The target is the transcription regulator PadR N-terminal domain-containing protein.

Target sequence: MGAKISSDLIRGHTDTIVLAILKEGDSYGYEIYKKIIEKSEGQYELKEATLYSSFRRLEQEGCVTSYWGSETQGGRRKYYSMTASGETLYKRNRDDWEFTKEVIDKLL

Starting minibinder sequence: SVDIPLFREKVEEFAFAMNLAFEQLGGGFSEEQLQEVIEEIVSMAAEGKSKKEIHDYLKEKVKQVVDWNDEVEEFMEEFKELLDENLN

This is the structural model for those sequences.
């Protein structure tokens, strides 16, 4: 069994990770899913359901928008784009993560 | 024993996420169909139906509303995991 981050430790990070991917460019759900798996080398366990819940929440909060891309053989894809509010949330959460790591490191 | 209110909450969250993905594939359940599926899954669990019976039920419903591909298969595997985590 390969090493994976425990579920307790990864809780609450999905939204920030999605925004990090979208900071690099607009993308669609399954592509985002695959990018997360690839970038983490499979060590960040991500369920598709968790990911799609994140898309819904981020869109409801105005942190991303969506639009339909061009038709392909597999049908058209719904692309997500990070908004200015999304970038603000990303930066805040990134800073919060760095602070959290600093504090926890002092205690370990 | 099964915590039915908690199980319902998890099934609802899963179903909404799954259907959002299906809609992006050009398929999906109507609101009425999705609610019916959720209620049947919860009812089956409350009646003590097996995880396989519940999984097979959803699989057949999903086949009716979306073309099967790798993404759909991954959602069905995640549903199996949800059942394993919450039912005996």
């Amino acid at each position: 069994m390969g090493a994976k981050i425990s579920s307790d430790l990864i809780r609450g990070h999905t939204d920030t990770i999605v925004l990090a991917i979208l900071k690099e460019g607009d993308s669609y759900g399954y592509e985002i899913y695959k990018k997360i798996i690839e970038k983490s080398e499979g060590q960040y366990e991500l369920k598709e359901a968790t990911l799609y819940s994140s898309f819904r929440r981020l869109e409801q909060e105005g942190c991303v928008t969506s639009y339909w891309g061009s038709e392909t053989q597999g049908g058209r894809r719904k692309y997500y784009s990070m908004t200015a509010s999304g970038e603000t949330l990303y930066k805040r959460n990134r800073d919060d993560w760095e602070f959290t790591k600093e504090v926890i490191d002092k205690l370990l | 024993s099964v915590d039915i209110p908690l199980f319902r909450e998890k099934v609802e969250e899963f179903a909404f996420a799954m259907n959002l993905a299906f809609e992006q594939l050009g398929g999906g359940f109507s609101e009425e169909q999705l609610q019916e599926v959720i209620e049947e899954i919860v009812s089956m669990a409350a009646e003590g139906k097996s995880k396989k019976e519940i999984h097979d039920y959803l699989k057949e419903k999903v086949k009716q509303v979306v073309d099967w591909n790798d993404e759909v298969e991954e959602f069905m595997e995640e549903f199996k995991e949800l059942l394993d985590e919450n039912l005996n």

All structures and outcomes here are computed predictions, plausible but unchecked by measurement.

## Round 1: Q24L

The Q24L variant's affinity is estimated to be far lower than that of the starting sequence, our first working design. On binder helix 1, Q24 rests against target K78 and hydrogen-bonds to target Y80. Leucine cannot make that bond, which may explain why the variant has no reliable binding pose. Q24 stays.

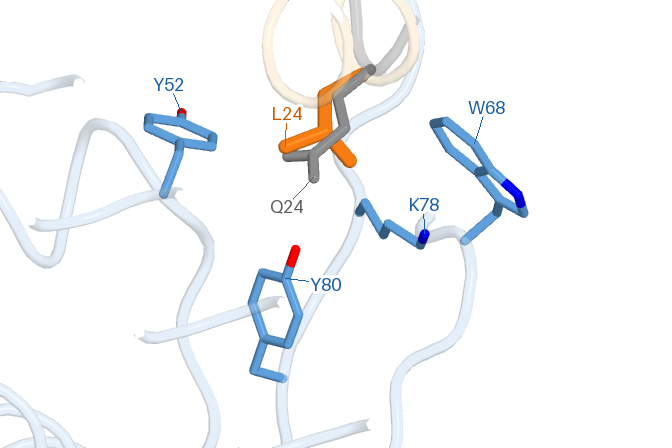
Q24L overlaid on the earlier pose, with the old side chain gray, the new one orange, and target Y52, W68, K78 and Y80 blue. The close-ups each come from a single predicted structure, whose polar contacts are dashed; a bond that most other predictions lack is treated as absent in the text.

## Round 2: E23A and D70N

The predicted verdict on E23A with D70N is reduced binding. Binder E23 only grazes target W68, and D70, on binder helix 4, has no consistent partner. Each substitution removes a negative charge and the pose becomes uncertain, but such sparse contacts do not explain the loss. Neither is kept.

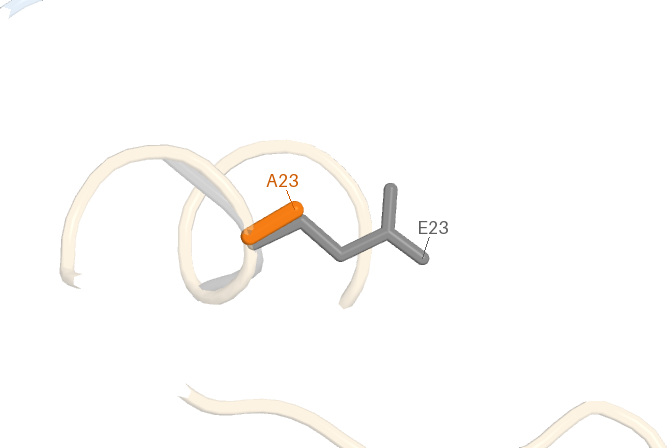
E23A overlaid on the earlier pose, with no target residue near enough to draw.

## Round 3: E74Y

Relative to the working design, E74Y is predicted to bind worse. On binder helix 4, E74 hydrogen-bonds to target Y33 but sits near the like charge of target E48. Tyrosine removes that repulsion, yet no clear pose emerges, so its large ring may fit poorly here. The substitution is dropped.

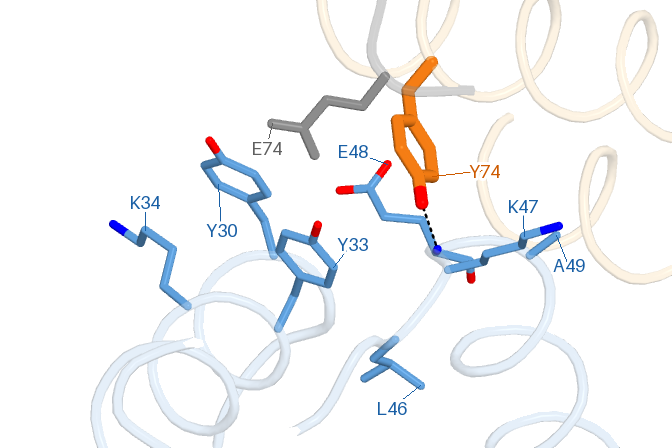
E74Y with nearby target residues, including Y30, Y33 and E48.

## Round 4: E74N

Bottom line on E74N: improved predicted binding. The binder gives up its hydrogen bond to target Y33 and forms one to target E48. A small neutral amide can donate a hydrogen bond to the carboxylate that glutamate repels, which likely accounts for the gain. N74 enters the working design.

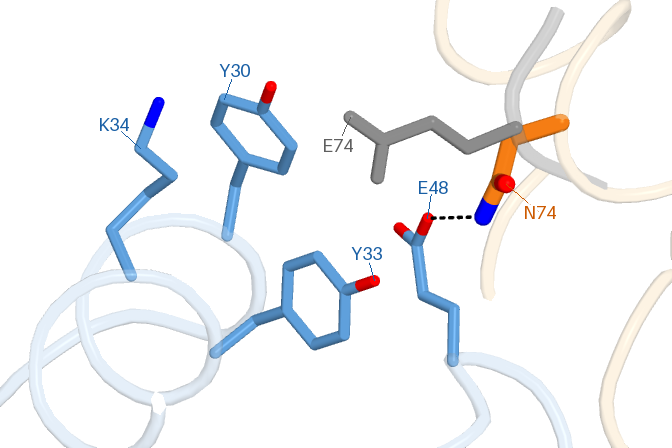
E74N beside target Y30, Y33, K34 and E48.

## Round 5: F75V

The modelled effect of F75V on binding is strongly negative. From binder helix 4, F75 lies against target E48, A49 and Y52. Valine is also hydrophobic, but it is probably too short to cover this patch, and it suits helices less well. The variant cannot be placed reliably, and F75 stays.

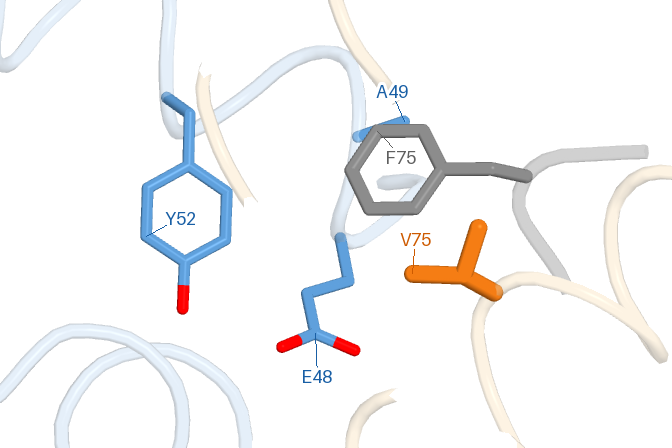
F75V facing target E48, A49 and Y52.

## Round 6: L20F and A21E

With L20F and A21E together, estimated affinity falls far below that of the working design. Both helix 1 residues originally touch target Y52, and binder L20 also meets target R56. The variant has no dependable pose. Added bulk or a partly buried charge could be responsible, and this pair cannot separate them. Both are discarded.

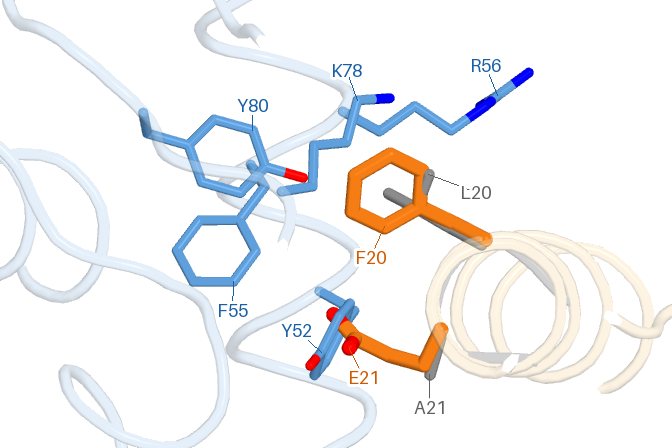
L20F and A21E overlaid on the earlier pose, near target Y52, F55, R56, K78 and Y80.

## Round 7: K10R

The verdict on K10R is essentially unchanged predicted binding. Neither lysine nor arginine at this helix 1 position holds a lasting contact with the target. The positive charge is also conserved, so the interface has little reason to respond. The working design keeps K10.

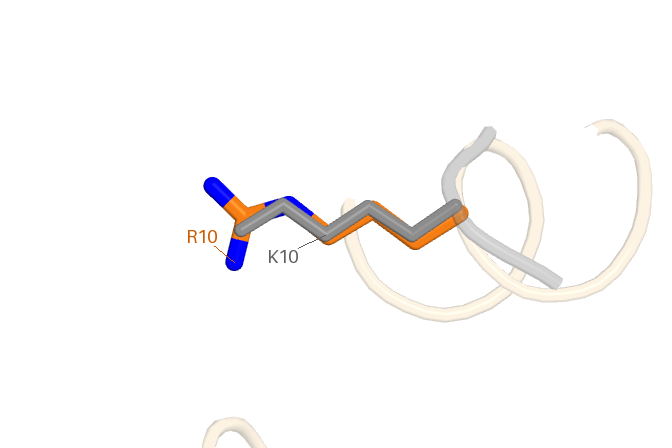
K10R, with no target residue close enough to show.

## Round 8: Q24W

Relative to the working design, Q24W is expected to bind much worse. Glutamine's contact with target K78 and hydrogen bond to target Y80 give way to an uncertain pose. The rigid indole may be too large for a site that accommodates a slim polar side chain. Q24 is retained.

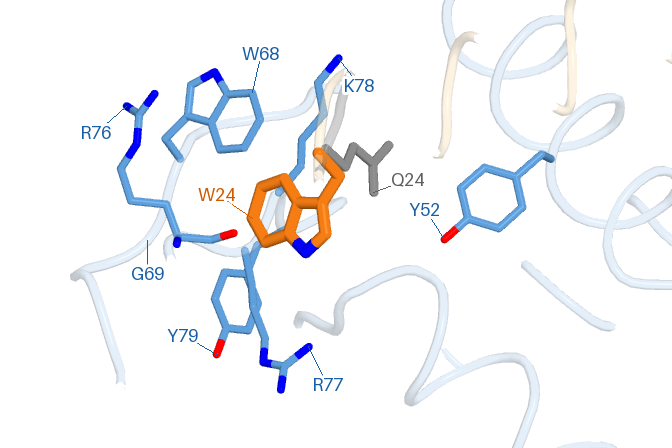
Q24W overlaid on the earlier pose, among target residues including Y52, W68, R76 and K78.

## Round 9: F75W

Bottom line on F75W: much poorer binding is expected. Tryptophan still touches target E48, A49 and Y52, but binder E71 loses its hydrogen bond to that tyrosine. The larger ring may disturb its neighbors. Together with the valine result, this suggests a site sized for phenylalanine, which stays.

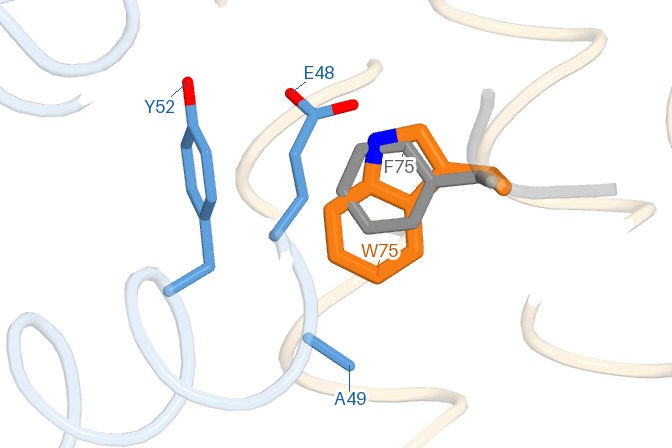
F75W against target E48, A49 and Y52.

## Round 10: Q24L

The computed effect of Q24L, now with binder N74 present, is strongly negative. Leucine again removes the amide that bonds to target Y80, and no trustworthy pose results. Seeing this in two backgrounds strengthens the inference that binder position 24 needs a hydrogen-bonding group. The working design is unchanged.

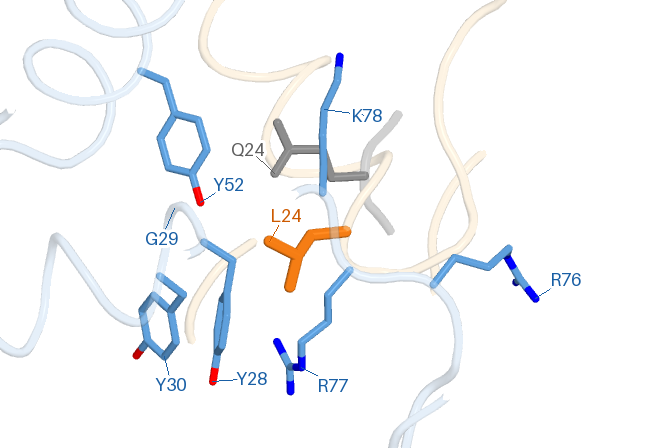
Q24L among target residues including Y30, Y52, R76 and K78.

## Round 11: F16K and Q24E

The variant carrying F16K and Q24E has a higher estimated affinity than the working design. Binder E24 preserves glutamine's contacts with target K78 and Y80, and adds packing and a hydrogen bond with target Y52. Glutamate has nearly the same shape, and its charge should suit tyrosine hydroxyls and a nearby lysine.

Also on helix 1, binder K16 touches target R56 as phenylalanine does, but brings like charges together. The contacts point toward E24 as the helpful change, although no variant isolates it. Both substitutions carry forward.

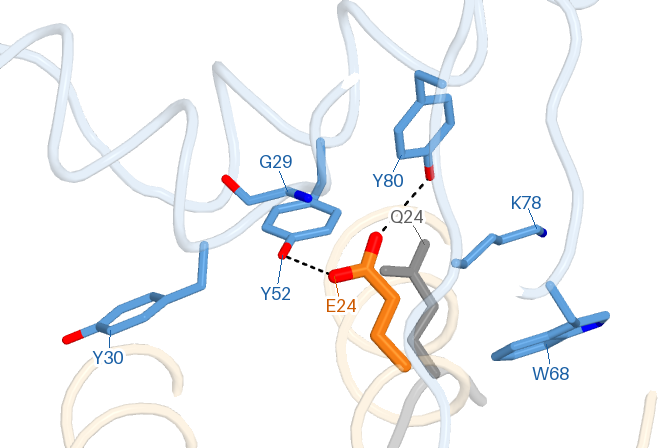
Q24E with target G29, Y30, Y52, W68, K78 and Y80.

## Round 12: E81F

The predicted verdict on E81F is sharply reduced binding. In the working design, E81 on helix 4 forms a salt bridge with K47 in a target loop. Phenylalanine offers that lysine no countercharge, a plausible reason why the pose is no longer well defined. E81 stays.

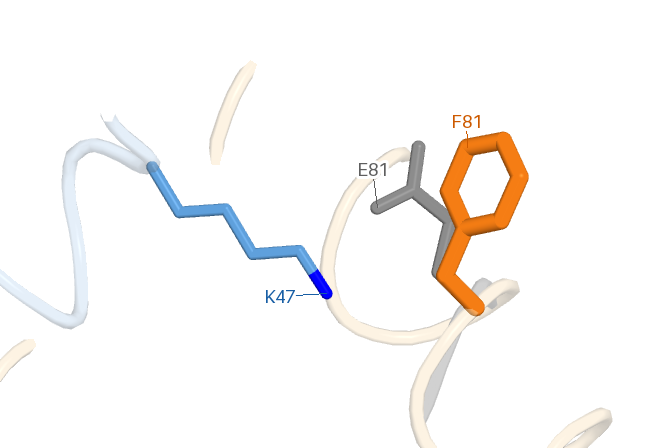
E81F overlaid on the earlier pose, beside target K47.

## Round 13: L20V and E71T

Relative to the working design, L20V with E71T is predicted to bind worse. Binder V20 retains leucine's contacts with target Y52 and R56. Binder E71 lies against target Y30 and E48 and hydrogen-bonds to target Y52, whereas the shorter threonine only brushes E48.

Binder N74 gains packing against target E48, and binder E78 no longer sits close to that like charge, but this apparently does not compensate. Lost reach at position 71 is a likely cause, though valine may contribute. Neither substitution is kept.

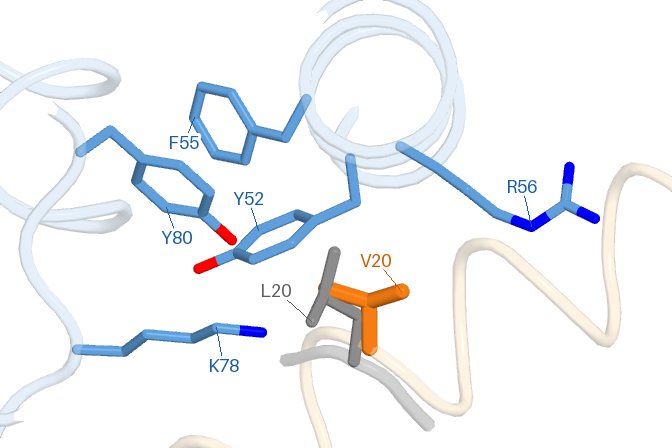
L20V near target Y52, F55, R56, K78 and Y80.

## Round 14: E71R

Bottom line on E71R: improved binding is predicted. On helix 4, arginine keeps the contact with target Y30 and the hydrogen bond to target Y52, while replacing repulsion from target E48 with a salt bridge.

Elsewhere, binder E13 now meets target S53, binder E24 loses target K78 and Y80, and binder F75 loses target Y52. The new charge pairing seems to outweigh these losses. R71 joins the working design.

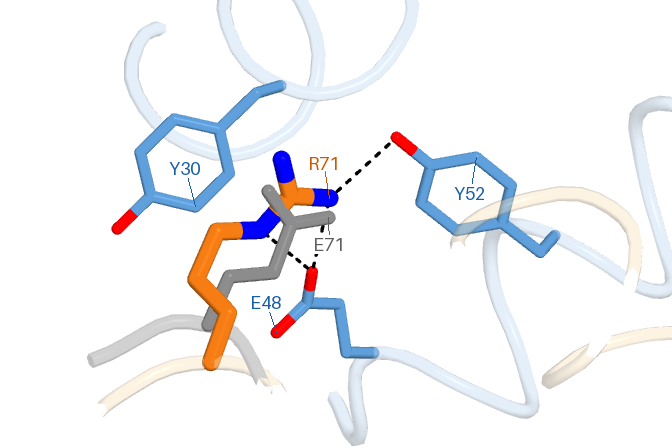
E71R with target Y30, E48 and Y52.

## Round 15: K16Q

The expected effect of K16Q on binding is about neutral. Glutamine still rests against target R56 and removes the like-charge pairing. That repulsion therefore seems to cost little, perhaps because flexible side chains can hold their charges apart. K16 remains.

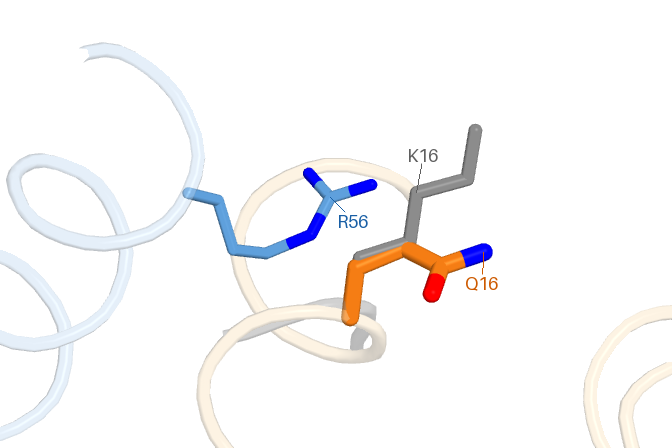
K16Q beside target R56.

## Round 16: E24H and N74E

With E24H and N74E, affinity is estimated to be far below that of the working design. The substitutions replace binder residues that hydrogen-bond to target Y52 and E48, respectively, and leave the pose unresolved. Glutamate at 74 presumably restores the repulsion relieved in round 4, while histidine's share of the loss is unknown. Both are dropped.

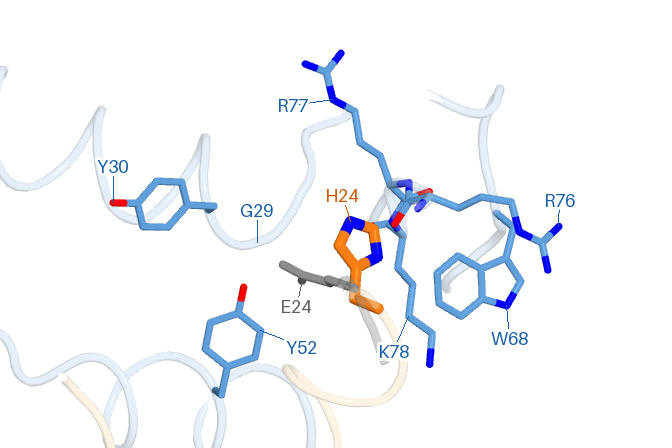
E24H overlaid on the earlier pose, among target residues including Y30, Y52, W68 and K78.

## Round 17: A17L

The verdict on A17L is greatly reduced predicted binding. On binder helix 1, A17 nestles against target A49, Y52 and S53. With leucine there is no convincing pose, probably because the extra bulk holds the binder and target helices apart. A17 stays.

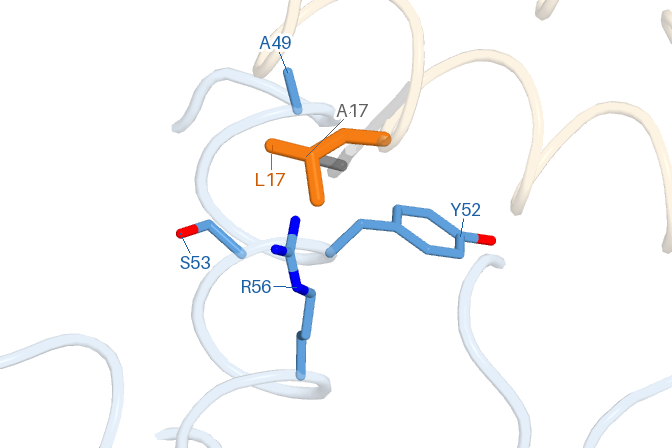
A17L facing target A49, Y52, S53 and R56.

## Round 18: E24Y

Relative to the working design, E24Y is expected to bind far worse. Binder E24 touches and hydrogen-bonds to target Y52, whereas the tyrosine variant has no settled placement. Tyrosine can also form hydrogen bonds, so size and geometry appear to matter alongside polarity. E24 is retained.

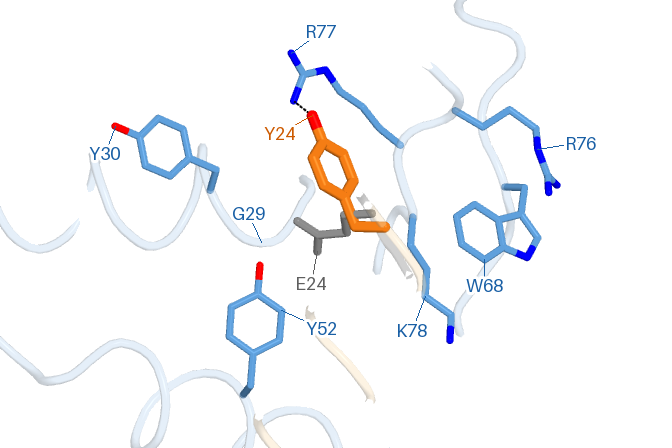
E24Y among target residues including Y30, Y52, W68 and K78.

## What this target wants from a binder

The best-ranked design is the round 14 variant, which carries F16K, Q24E, E71R and E74N and is predicted to bind far better than the start.

Final sequence: SVDIPLFREKVEEFAKAMNLAFEELGGGFSEEQLQEVIEEIVSMAAEGKSKKEIHDYLKEKVKQVVDWNDRVENFMEEFKELLDENLN

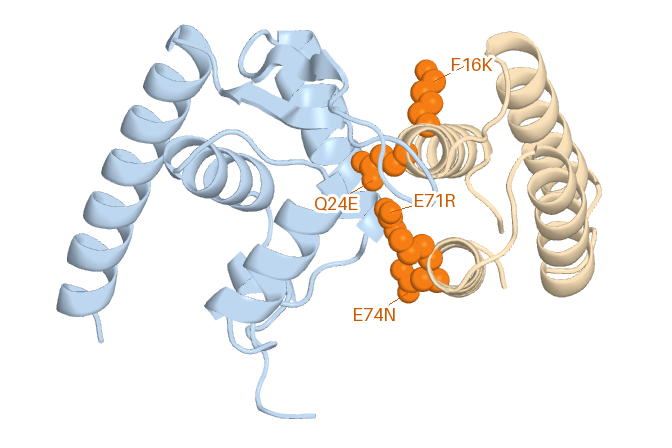
The final complex, with the target pale blue, the binder pale orange and side chains that differ from the start as orange spheres.

The predictions favor an interface in which binder helices 1 and 4 gather around target E48, A49 and Y52. On helix 1, they favor a small alanine at 17 and a slim polar residue at 24, glutamate in the best design. Binder L20 and A21 add nonpolar packing, though neither is tested alone. Position 16 accepts lysine or glutamine, and position 10 lysine or arginine.

On helix 4, the predictions favor arginine at 71 and asparagine at 74 to complement target E48, with phenylalanine at 75. Binder E81 and E85 pair with target K47, and binder E78 hydrogen-bonds to the backbone of target E48 and A49. Of these three binder glutamates, only E81 is tested.

The changes to avoid, by these predictions, are added bulk at binder position 17, leucine or aromatic rings at 24, acidic residues at 71 and 74, tyrosine at 74, a smaller or larger hydrophobe at 75, and a nonpolar ring in place of the charge at 81.